# A nanobody against a minor tail protein

A phenylalanine in a loop of the target, a minor tail protein, presents its aromatic ring to several side chains of the starting nanobody. Beside it lie strands and loops bearing both hydrophobic and charged residues. The structures here are computed, as is every verdict on whether a change strengthens, weakens or maintains binding.

Target: MSTTVIRAIGELTPPPPEPVAVQIVEVHASRIELRAGDQTISVATLFSRGPSWVVDPSIPGVPPCPAFLVTNRSEAIDALTQVGHIYVAAKTGEIK

Starting nanobody: QVQLVESGGGLVQAGGSLRLSCAASGLDVSRYIGGWFRQAPGKEREFVAAIDLGGGTVYADSVKGRFTISRDNSKNTQYLQMNSLKPEDTAVYYCAAYSASRRSGYDNEEYWGQGTQVTVSS

Modelled complex:
């Protein structure tokens, strides 16, 4: 009873997964990347001379999604942040 | 070889309408971000409108509500419908196509037409 209960408790509360870290990197004025370490996950680039941006939301190992336009840099960052949430969820086993 | 050819420009009275066409060859308009730009004499080229692969659109503030960009994949052509034209819309209008893929560093892959003149008389 005691040993079985202790083992069941340990199996029901696994150690937390290692953190999955992503960052938004402004490579230059015309390019922003979502990165995990040195790997580029997703990209946004300035459309022509702006102010619009093109967001390529595709994640490596996931079926590609069409690139889309946003109206400014802040929206490009917001879009890459959302891609980051999806990437992190996928890496922690919440989405597959 | 990629070629973009604009047509539909001309002289029109203020308040009138024109539809510009951009026929593409050597690329599939459904796989590129489409754009329209204009340049008036003595001015820098300015952004007018763009359409992405999913059909999302953005417009310069000066043309919102009056201009509509669209695409007909079956004709490999993009369009700019211009309504409520004003003399300040007078310019050479250029269509453009931009690579949608940004991962491999194709950020300099852009194609331009030779332009079509639009003149709006008062």
């Amino acid at each position: 009873m005691s040993t079985t209960v202790i083992r069941a408790i340990g199996e029901l509360t696994p150690p937390p997964p290692e953190p999955v870290a992503v960052q938004i990197v402004e490579v230059h004025a015309s390019r922003i990347e979502l990165r995990a370490g040195d790997q580029t996950i997703s990209v946004a680039t300035l459309f022509s001379r702006g102010p619009s941006w093109v967001v390529d939301p595709s994640i490596p190992g996931v079926p590609p999604c069409p690139a889309f336009l946003v109206t400014n840099r802040s929206e490009a960052i917001d879009a890459l942040t959302q891609v980051g949430h999806i990437y992190v969820a996928a890496k922690t086993g919440e989405i597959k | 070889q990629v070629q973009l050819v604009e047509s539909g420009g001309g002289l029109v009275q203020a308040g009138g309408s024109l539809r510009l066409s951009c026929a593409a060859s050597g690329l599939d308009v459904s796989r590129y971000i489409g754009g329209w730009f204009r340049q008036a004499p003595g001015k820098e080229r300015e952004f007018v409108a763009a359409i992405d692969l999913g059909g999302g659109t953005v417009y310069a503030d000066s043309v919102k509500g009056r201009f509509t960009i669209s695409r007909d994949n079956s004709k490999n052509t993009q369009y700019l419908q211009m309504n409520s034209l004003k003399p300040e819309d007078t310019a050479v209008y250029y269509c453009a196509a931009y690579s949608a893929s940004r991962r491999s560093g194709y950020d300099n892959e852009e194609y331009w037409g030779q332009g079509t003149q639009v003149t709006v008389s008062s």

Numbering runs sequentially along each chain and follows no antibody scheme. Each mutant is compared with its parent, the best design so far, and every replacement is in the binder.

## CDR2 at the target's Leu69

What does Val58 to Leu do? The valine rests against the target's Leu69 and Thr71. The mutant is predicted to bind more weakly, and its placement on the target is uncertain. Leucine is also hydrophobic, but its longer, differently branched shape may fit less well here.

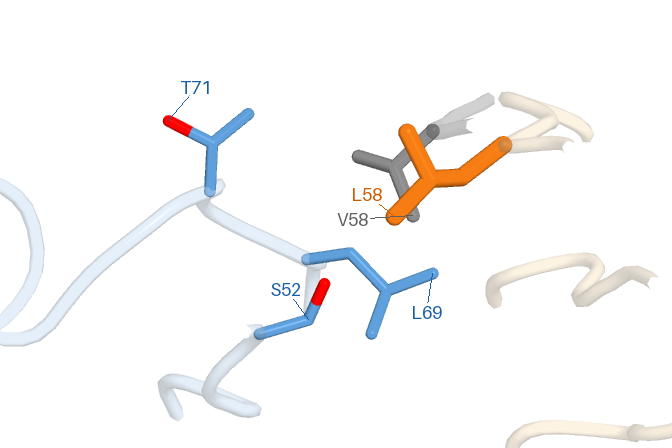
Val58 to Leu near the target's Ser52, Leu69 and Thr71, with the old side chain gray, the new one orange and target residues blue. The close-ups each come from a single predicted structure, whose polar contacts are dashed; only those that persist from model to model count as bonds in the text.

How does Asp52 to Asn fare alongside Ser101 to Arg? Asp52 lies against the target's Phe68 and Leu69 and hydrogen-bonds to the Leu69 backbone, while Ser101, in CDR3, has no consistent contact. Predicted binding is far weaker, with no reliable binding geometry. Asparagine may be a poorer hydrogen-bond acceptor, but the bulky arginine could also be responsible.

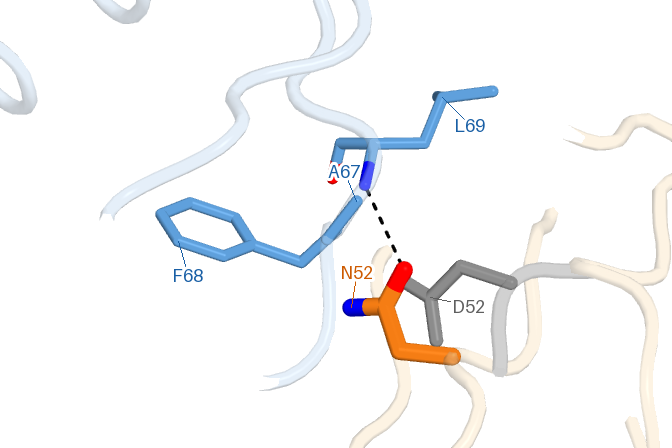
Asp52 to Asn beside the target's Ala67, Phe68 and Leu69.

What about Asp52 to Thr with Gly56 to Pro? Asp52 makes that backbone hydrogen bond, and Gly56 only grazes the target's Leu69. This mutant is expected to bind much more weakly and cannot be placed with confidence. Threonine may miss the bond, or proline may distort a turn that needs glycine's flexibility.

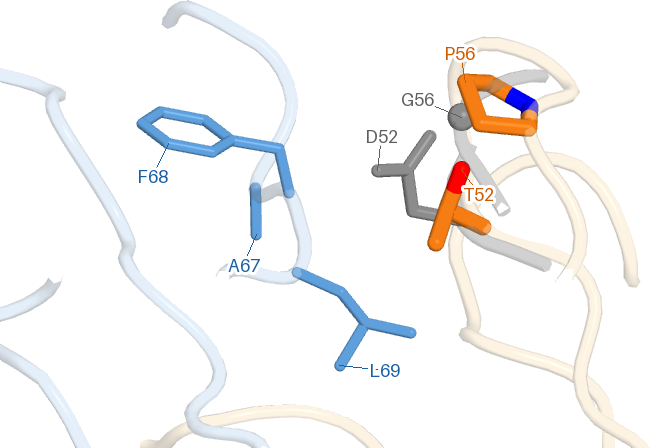
Asp52 to Thr and Gly56 to Pro, with the target's Ala67, Phe68 and Leu69.

## Around the target's Phe47

How does the binder respond to Ala50 to Val plus Ala100 to Gly? Ala50 touches the target's Phe47, whereas Ala100 has no regular partner. The prediction is much weaker binding, without a dependable model of the complex. Valine could crowd the ring and glycine could loosen CDR3, but their effects cannot be separated.

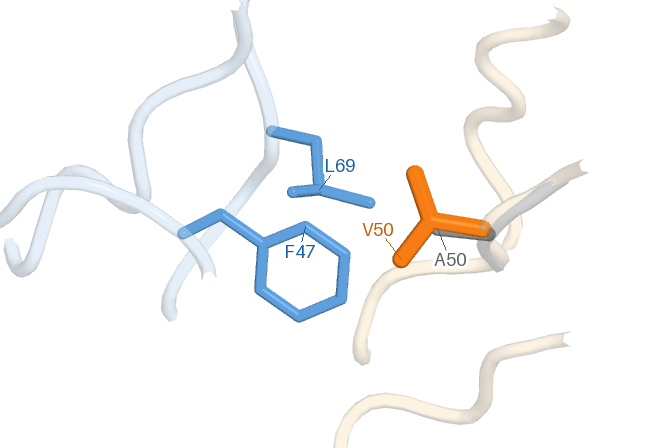
Ala50 to Val, overlaid on the parent's pose, with the target's Phe47 and Leu69.

What follows from Tyr98 to Leu? This CDR3 tyrosine also leans on the target's Phe47. The mutant is predicted to bind more weakly, and its position is poorly defined. Leucine keeps hydrophobic bulk but lacks a flat ring and a polar group, either of which may matter here.

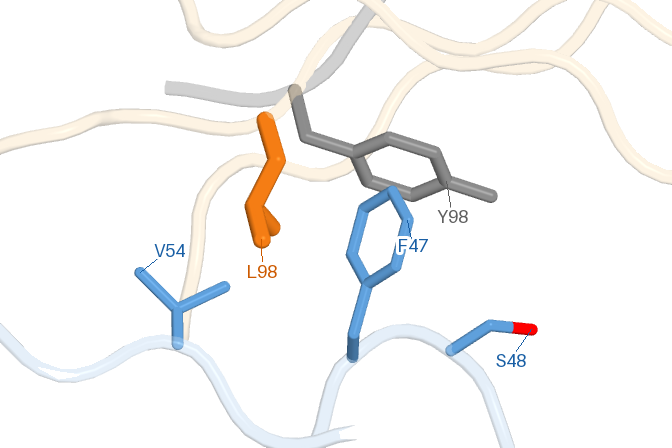
Tyr98 to Leu near the target's Phe47, Ser48 and Val54.

## CDR2 along the target's Pro66 to Leu69

What is the effect of Asp52 to Gln alone? The aspartate contacts the target's Phe68 and Leu69, including the Leu69 backbone. Computed binding weakens sharply, and no trustworthy arrangement emerges. This mutant isolates position 52. Together with the asparagine and threonine mutants, it suggests that polarity is insufficient and that the short, charged carboxylate matters.

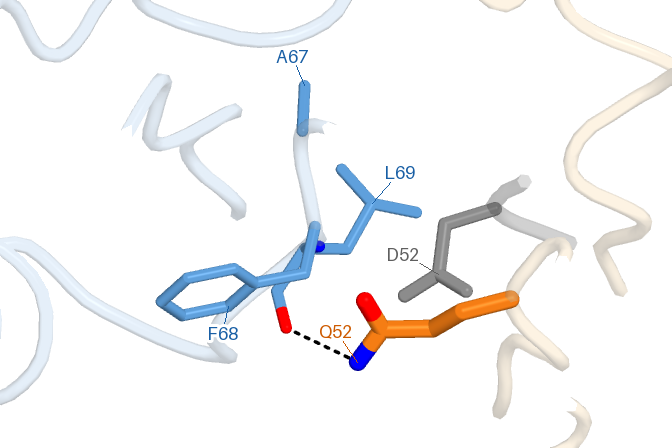
Asp52 to Gln beside the target's Ala67, Phe68 and Leu69.

And Leu53 to Gln, one position along? The leucine sits against the target's Pro66. This mutant is predicted to bind more tightly and becomes the parent. Gln53 keeps the Pro66 contact, adds the target's Ala67 and hydrogen-bonds to its backbone, while the binder's Arg102 gains contact with the target's Ser58. An exposed stretch of backbone plausibly suits a residue that can both pack and hydrogen-bond.

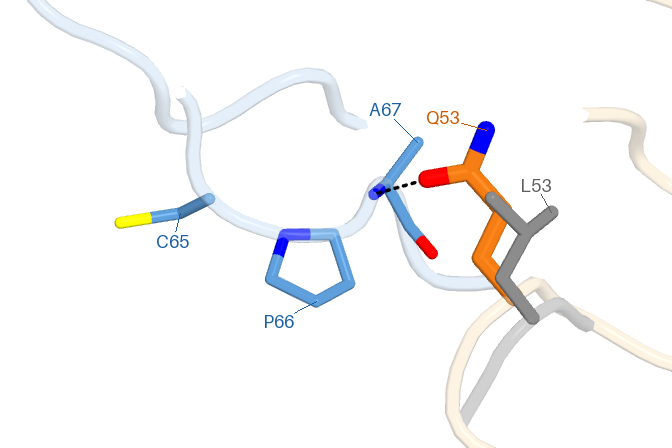
Leu53 to Gln with the target's Cys65, Pro66 and Ala67.

What happens with Ala50 to Trp? In the new parent, the alanine touches the target's Phe47 and Leu69. Far weaker binding is predicted, with no convincing placement. As the valine mutant also hinted, there is probably little room here for more than a methyl group.

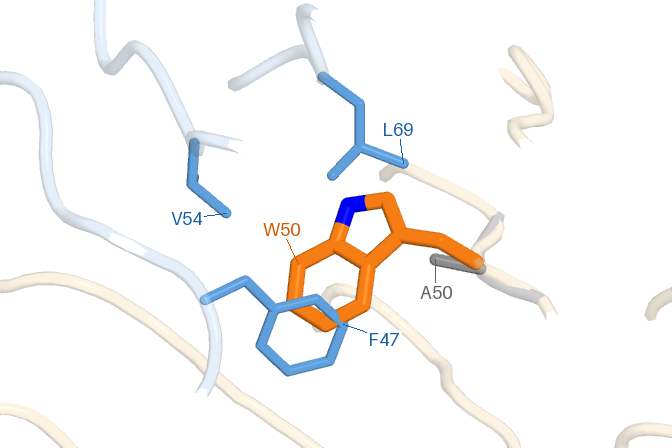
Ala50 to Trp, overlaid on the parent's pose, with the target's Phe47, Val54 and Leu69.

## CDR3 across the target's strands

How do Arg102 to Gln and Ser104 to Thr affect the complex? Arg102 forms a salt bridge with the target's Asp56, rests on Ser58 and hydrogen-bonds to the backbones of Ile41 and Ser58. Ser104 hydrogen-bonds to the target's Glu33. The pair is predicted to bind much more weakly and leaves the geometry unresolved. Glutamine lacks arginine's charge and reach, which is the likelier cause, though threonine may contribute.

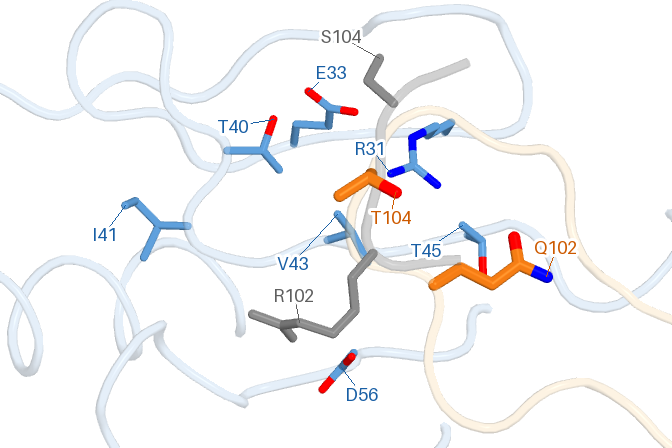
Arg102 to Gln and Ser104 to Thr, with target residues including Glu33, Ile41 and Asp56.

What comes of Tyr98 to His together with Ala100 to Pro? In this parent, Tyr98 hydrogen-bonds to the target's Thr45 and lies against Phe47 and Val54, and Ala100 touches Thr45. The mutant is predicted to bind far more tightly, and both replacements are carried forward.

His98 preserves the tyrosine's contacts, and Pro100 covers the target's Thr45, Val54 and Asp56. The binder's Ala96 and Glu110 now reach the target's Phe47, and its Asn108 reaches Thr45. A smaller polar ring and a stiffer loop may let CDR3 settle closer, but neither replacement can be credited alone.

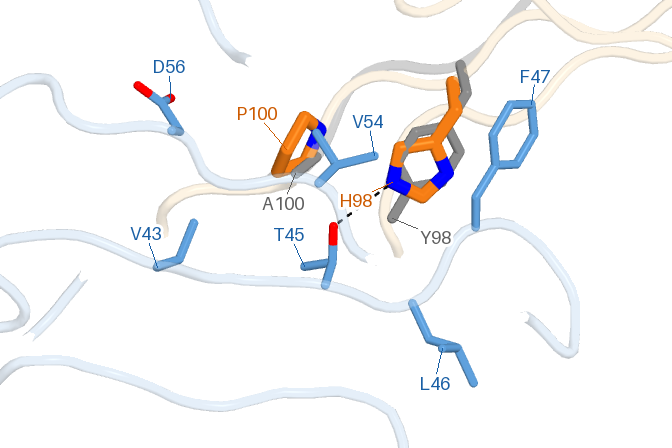
Tyr98 to His and Ala100 to Pro, with target residues including Thr45, Phe47, Val54 and Asp56.

Where do Ser99 to Leu and Asn108 to Asp lead? Ser99 has no stable target contact, and Asn108 touches the target's Thr45. Modelled binding is much weaker. Asp108 gains a salt bridge to the target's Arg31 and a hydrogen bond to Thr45, and the binder's Asp107 bonds to the target's His28. Leu99 still finds no partner. However, Pro100 leaves the target's Thr45 and Val54, and Ser104 loses its bond to Glu33. The loop seems to shift at a cost that the new bonds do not repay.

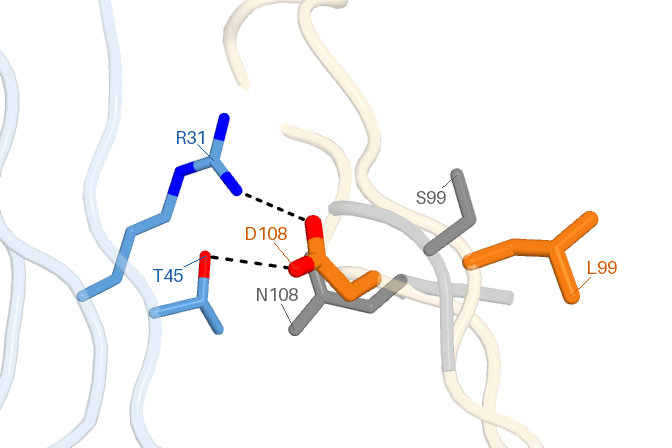
Asn108 to Asp and Ser99 to Leu, with the target's Arg31 and Thr45.

## CDR1 and the neighboring CDR3

What does Gly34 to Leu bring? The glycine scarcely meets the target's Phe47. The mutant is predicted to bind far more weakly. Leu34 hardly touches the target either, but contacts change around it. The binder's Phe47 meets the target's Phe47, Pro100 reaches Ala67 and Ser101 reaches Thr45. Meanwhile, Ile33 loses the target's Ala67, and Gln53 loses both Pro66 and a backbone bond to Ala67. Added bulk within the binder may displace its loops in this setting.

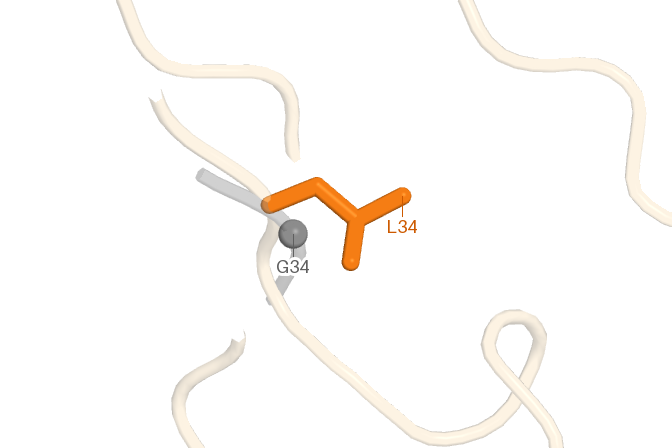
Gly34 to Leu, with no target residue near enough to be drawn.

What if Gly34 to Leu comes with Ile33 to Ser? Gly34 is marginal to the interface, while Ile33 contacts the target's Phe47, Val54, Ala67 and Leu69. Tighter binding is predicted, and this mutant becomes the parent. Ser33 touches only Val54, Leu34 remains peripheral, and Gln53 loses packing and a backbone-to-backbone bond with the target's Ala67, so the contacts do not explain the gain. Serine reverses the outcome seen with Leu34 alone, perhaps by making room for it. Ser33 by itself is untested.

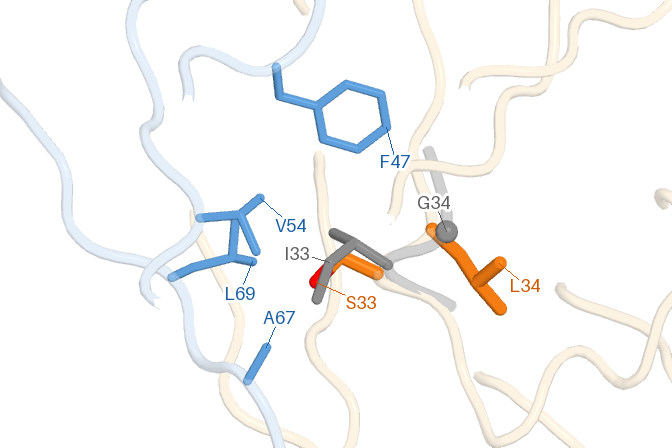
Ile33 to Ser and Gly34 to Leu, with the target's Phe47, Val54, Ala67 and Leu69.

How does Leu34 to Pro combine with Asn108 to Ala? Leu34 just brushes the target's Phe47, and Asn108 rests on Thr45. The combination is expected to bind more weakly. Both new residues keep those contacts, Gln53 recovers its contacts with the target's Ala67, and His98 adds packing on Thr45. None of this accounts for the decline, though proline might strain the binder's backbone.

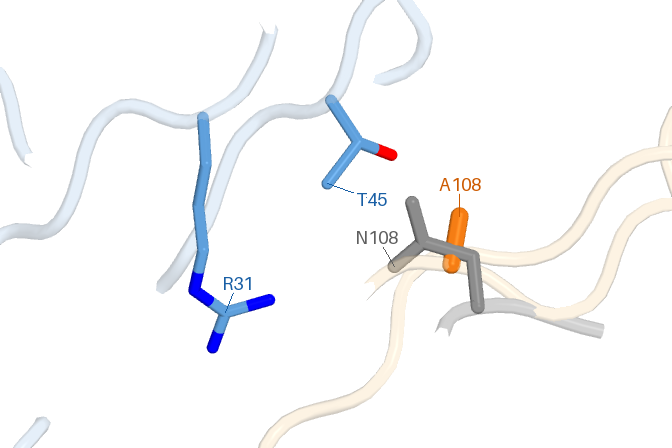
Asn108 to Ala near the target's Arg31 and Thr45.

What results from Gly35 to Glu with Ala96 to Ser? Gly35 barely reaches the target's Phe47, and Ala96 sits against it. Predicted binding falls steeply. Glu35 presses on the ring, while Ser96 has no lasting contact. CDR3 picks up the target's Val43, Arg31 and His28, but loses hydrogen bonds to Glu33 and the Ser48 backbone. Burying a charge and a hydroxyl near a hydrophobic ring is probably costly, though the share of each is unknown.

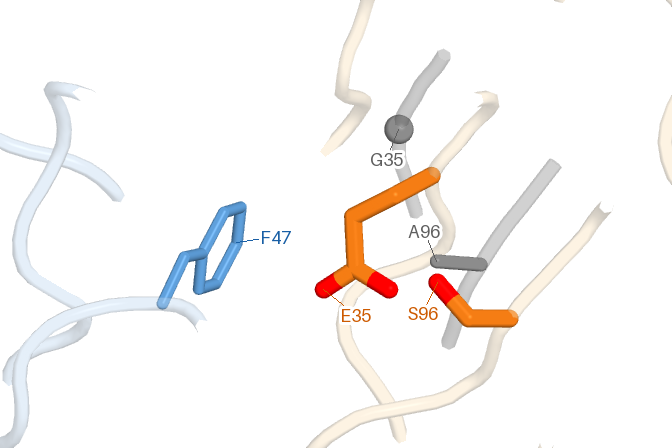
Gly35 to Glu and Ala96 to Ser beside the target's Phe47.

What changes with Ser33 to Thr and Arg103 to Gly? Ser33 touches the target's Val54, and Arg103 only skims Arg31. The mutant is predicted to bind about as tightly as the parent, which is retained. Thr33 adds the target's Phe47 and Leu69, Gly103 has no steady partner, and Ser104 loses its bond to Glu33. Both replacements may be tolerated, or their effects may cancel.

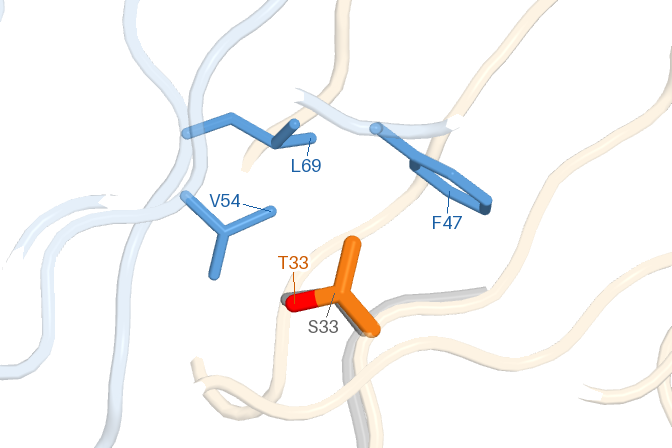
Ser33 to Thr with the target's Phe47, Val54 and Leu69.

## The whole interface

The best design carries Ile33 to Ser, Gly34 to Leu, Leu53 to Gln, Tyr98 to His and Ala100 to Pro. It is predicted to bind far more tightly than the starting nanobody, with a confidently modelled interface.

Its sequence: QVQLVESGGGLVQAGGSLRLSCAASGLDVSRYSLGWFRQAPGKEREFVAAIDQGGGTVYADSVKGRFTISRDNSKNTQYLQMNSLKPEDTAVYYCAAHSPSRRSGYDNEEYWGQGTQVTVSS

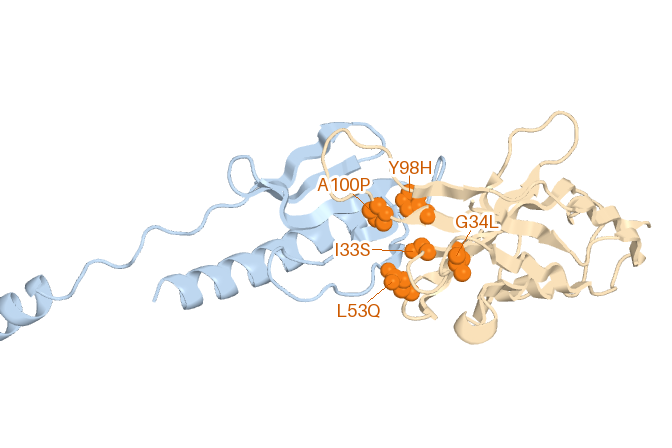
The final complex, with the target pale blue, the binder pale orange and side chains that differ from the start as orange spheres.

What does this target want from a binder? The predictions favor surrounding its Phe47 with the binder's Phe37, Ala96, His98 and Glu110, while keeping positions 35 and 50 small. Along the target's Pro66 to Thr71, they favor a short carboxylate at binder position 52, a glutamine that packs and hydrogen-bonds at 53, and a compact valine at 58.

Over the target's Thr45, Val54 and Asp56, the preferred pairing is a small polar ring at binder position 98 with proline at 100. The binder's Arg102 supplies a long, positive side chain for the target's Asp56, and Ser104 offers a hydroxyl to Glu33. In CDR1, Leu34 is favored when paired with a small residue at 33.

The predictions argue against enlarging Ala50, neutralizing Asp52, placing Leu34 beside Ile33, or combining Glu35 and Ser96 by the target's Phe47. They also caution against judging a mutant by its added contacts, since even a new salt bridge can accompany weaker predicted binding when established loop contacts are lost.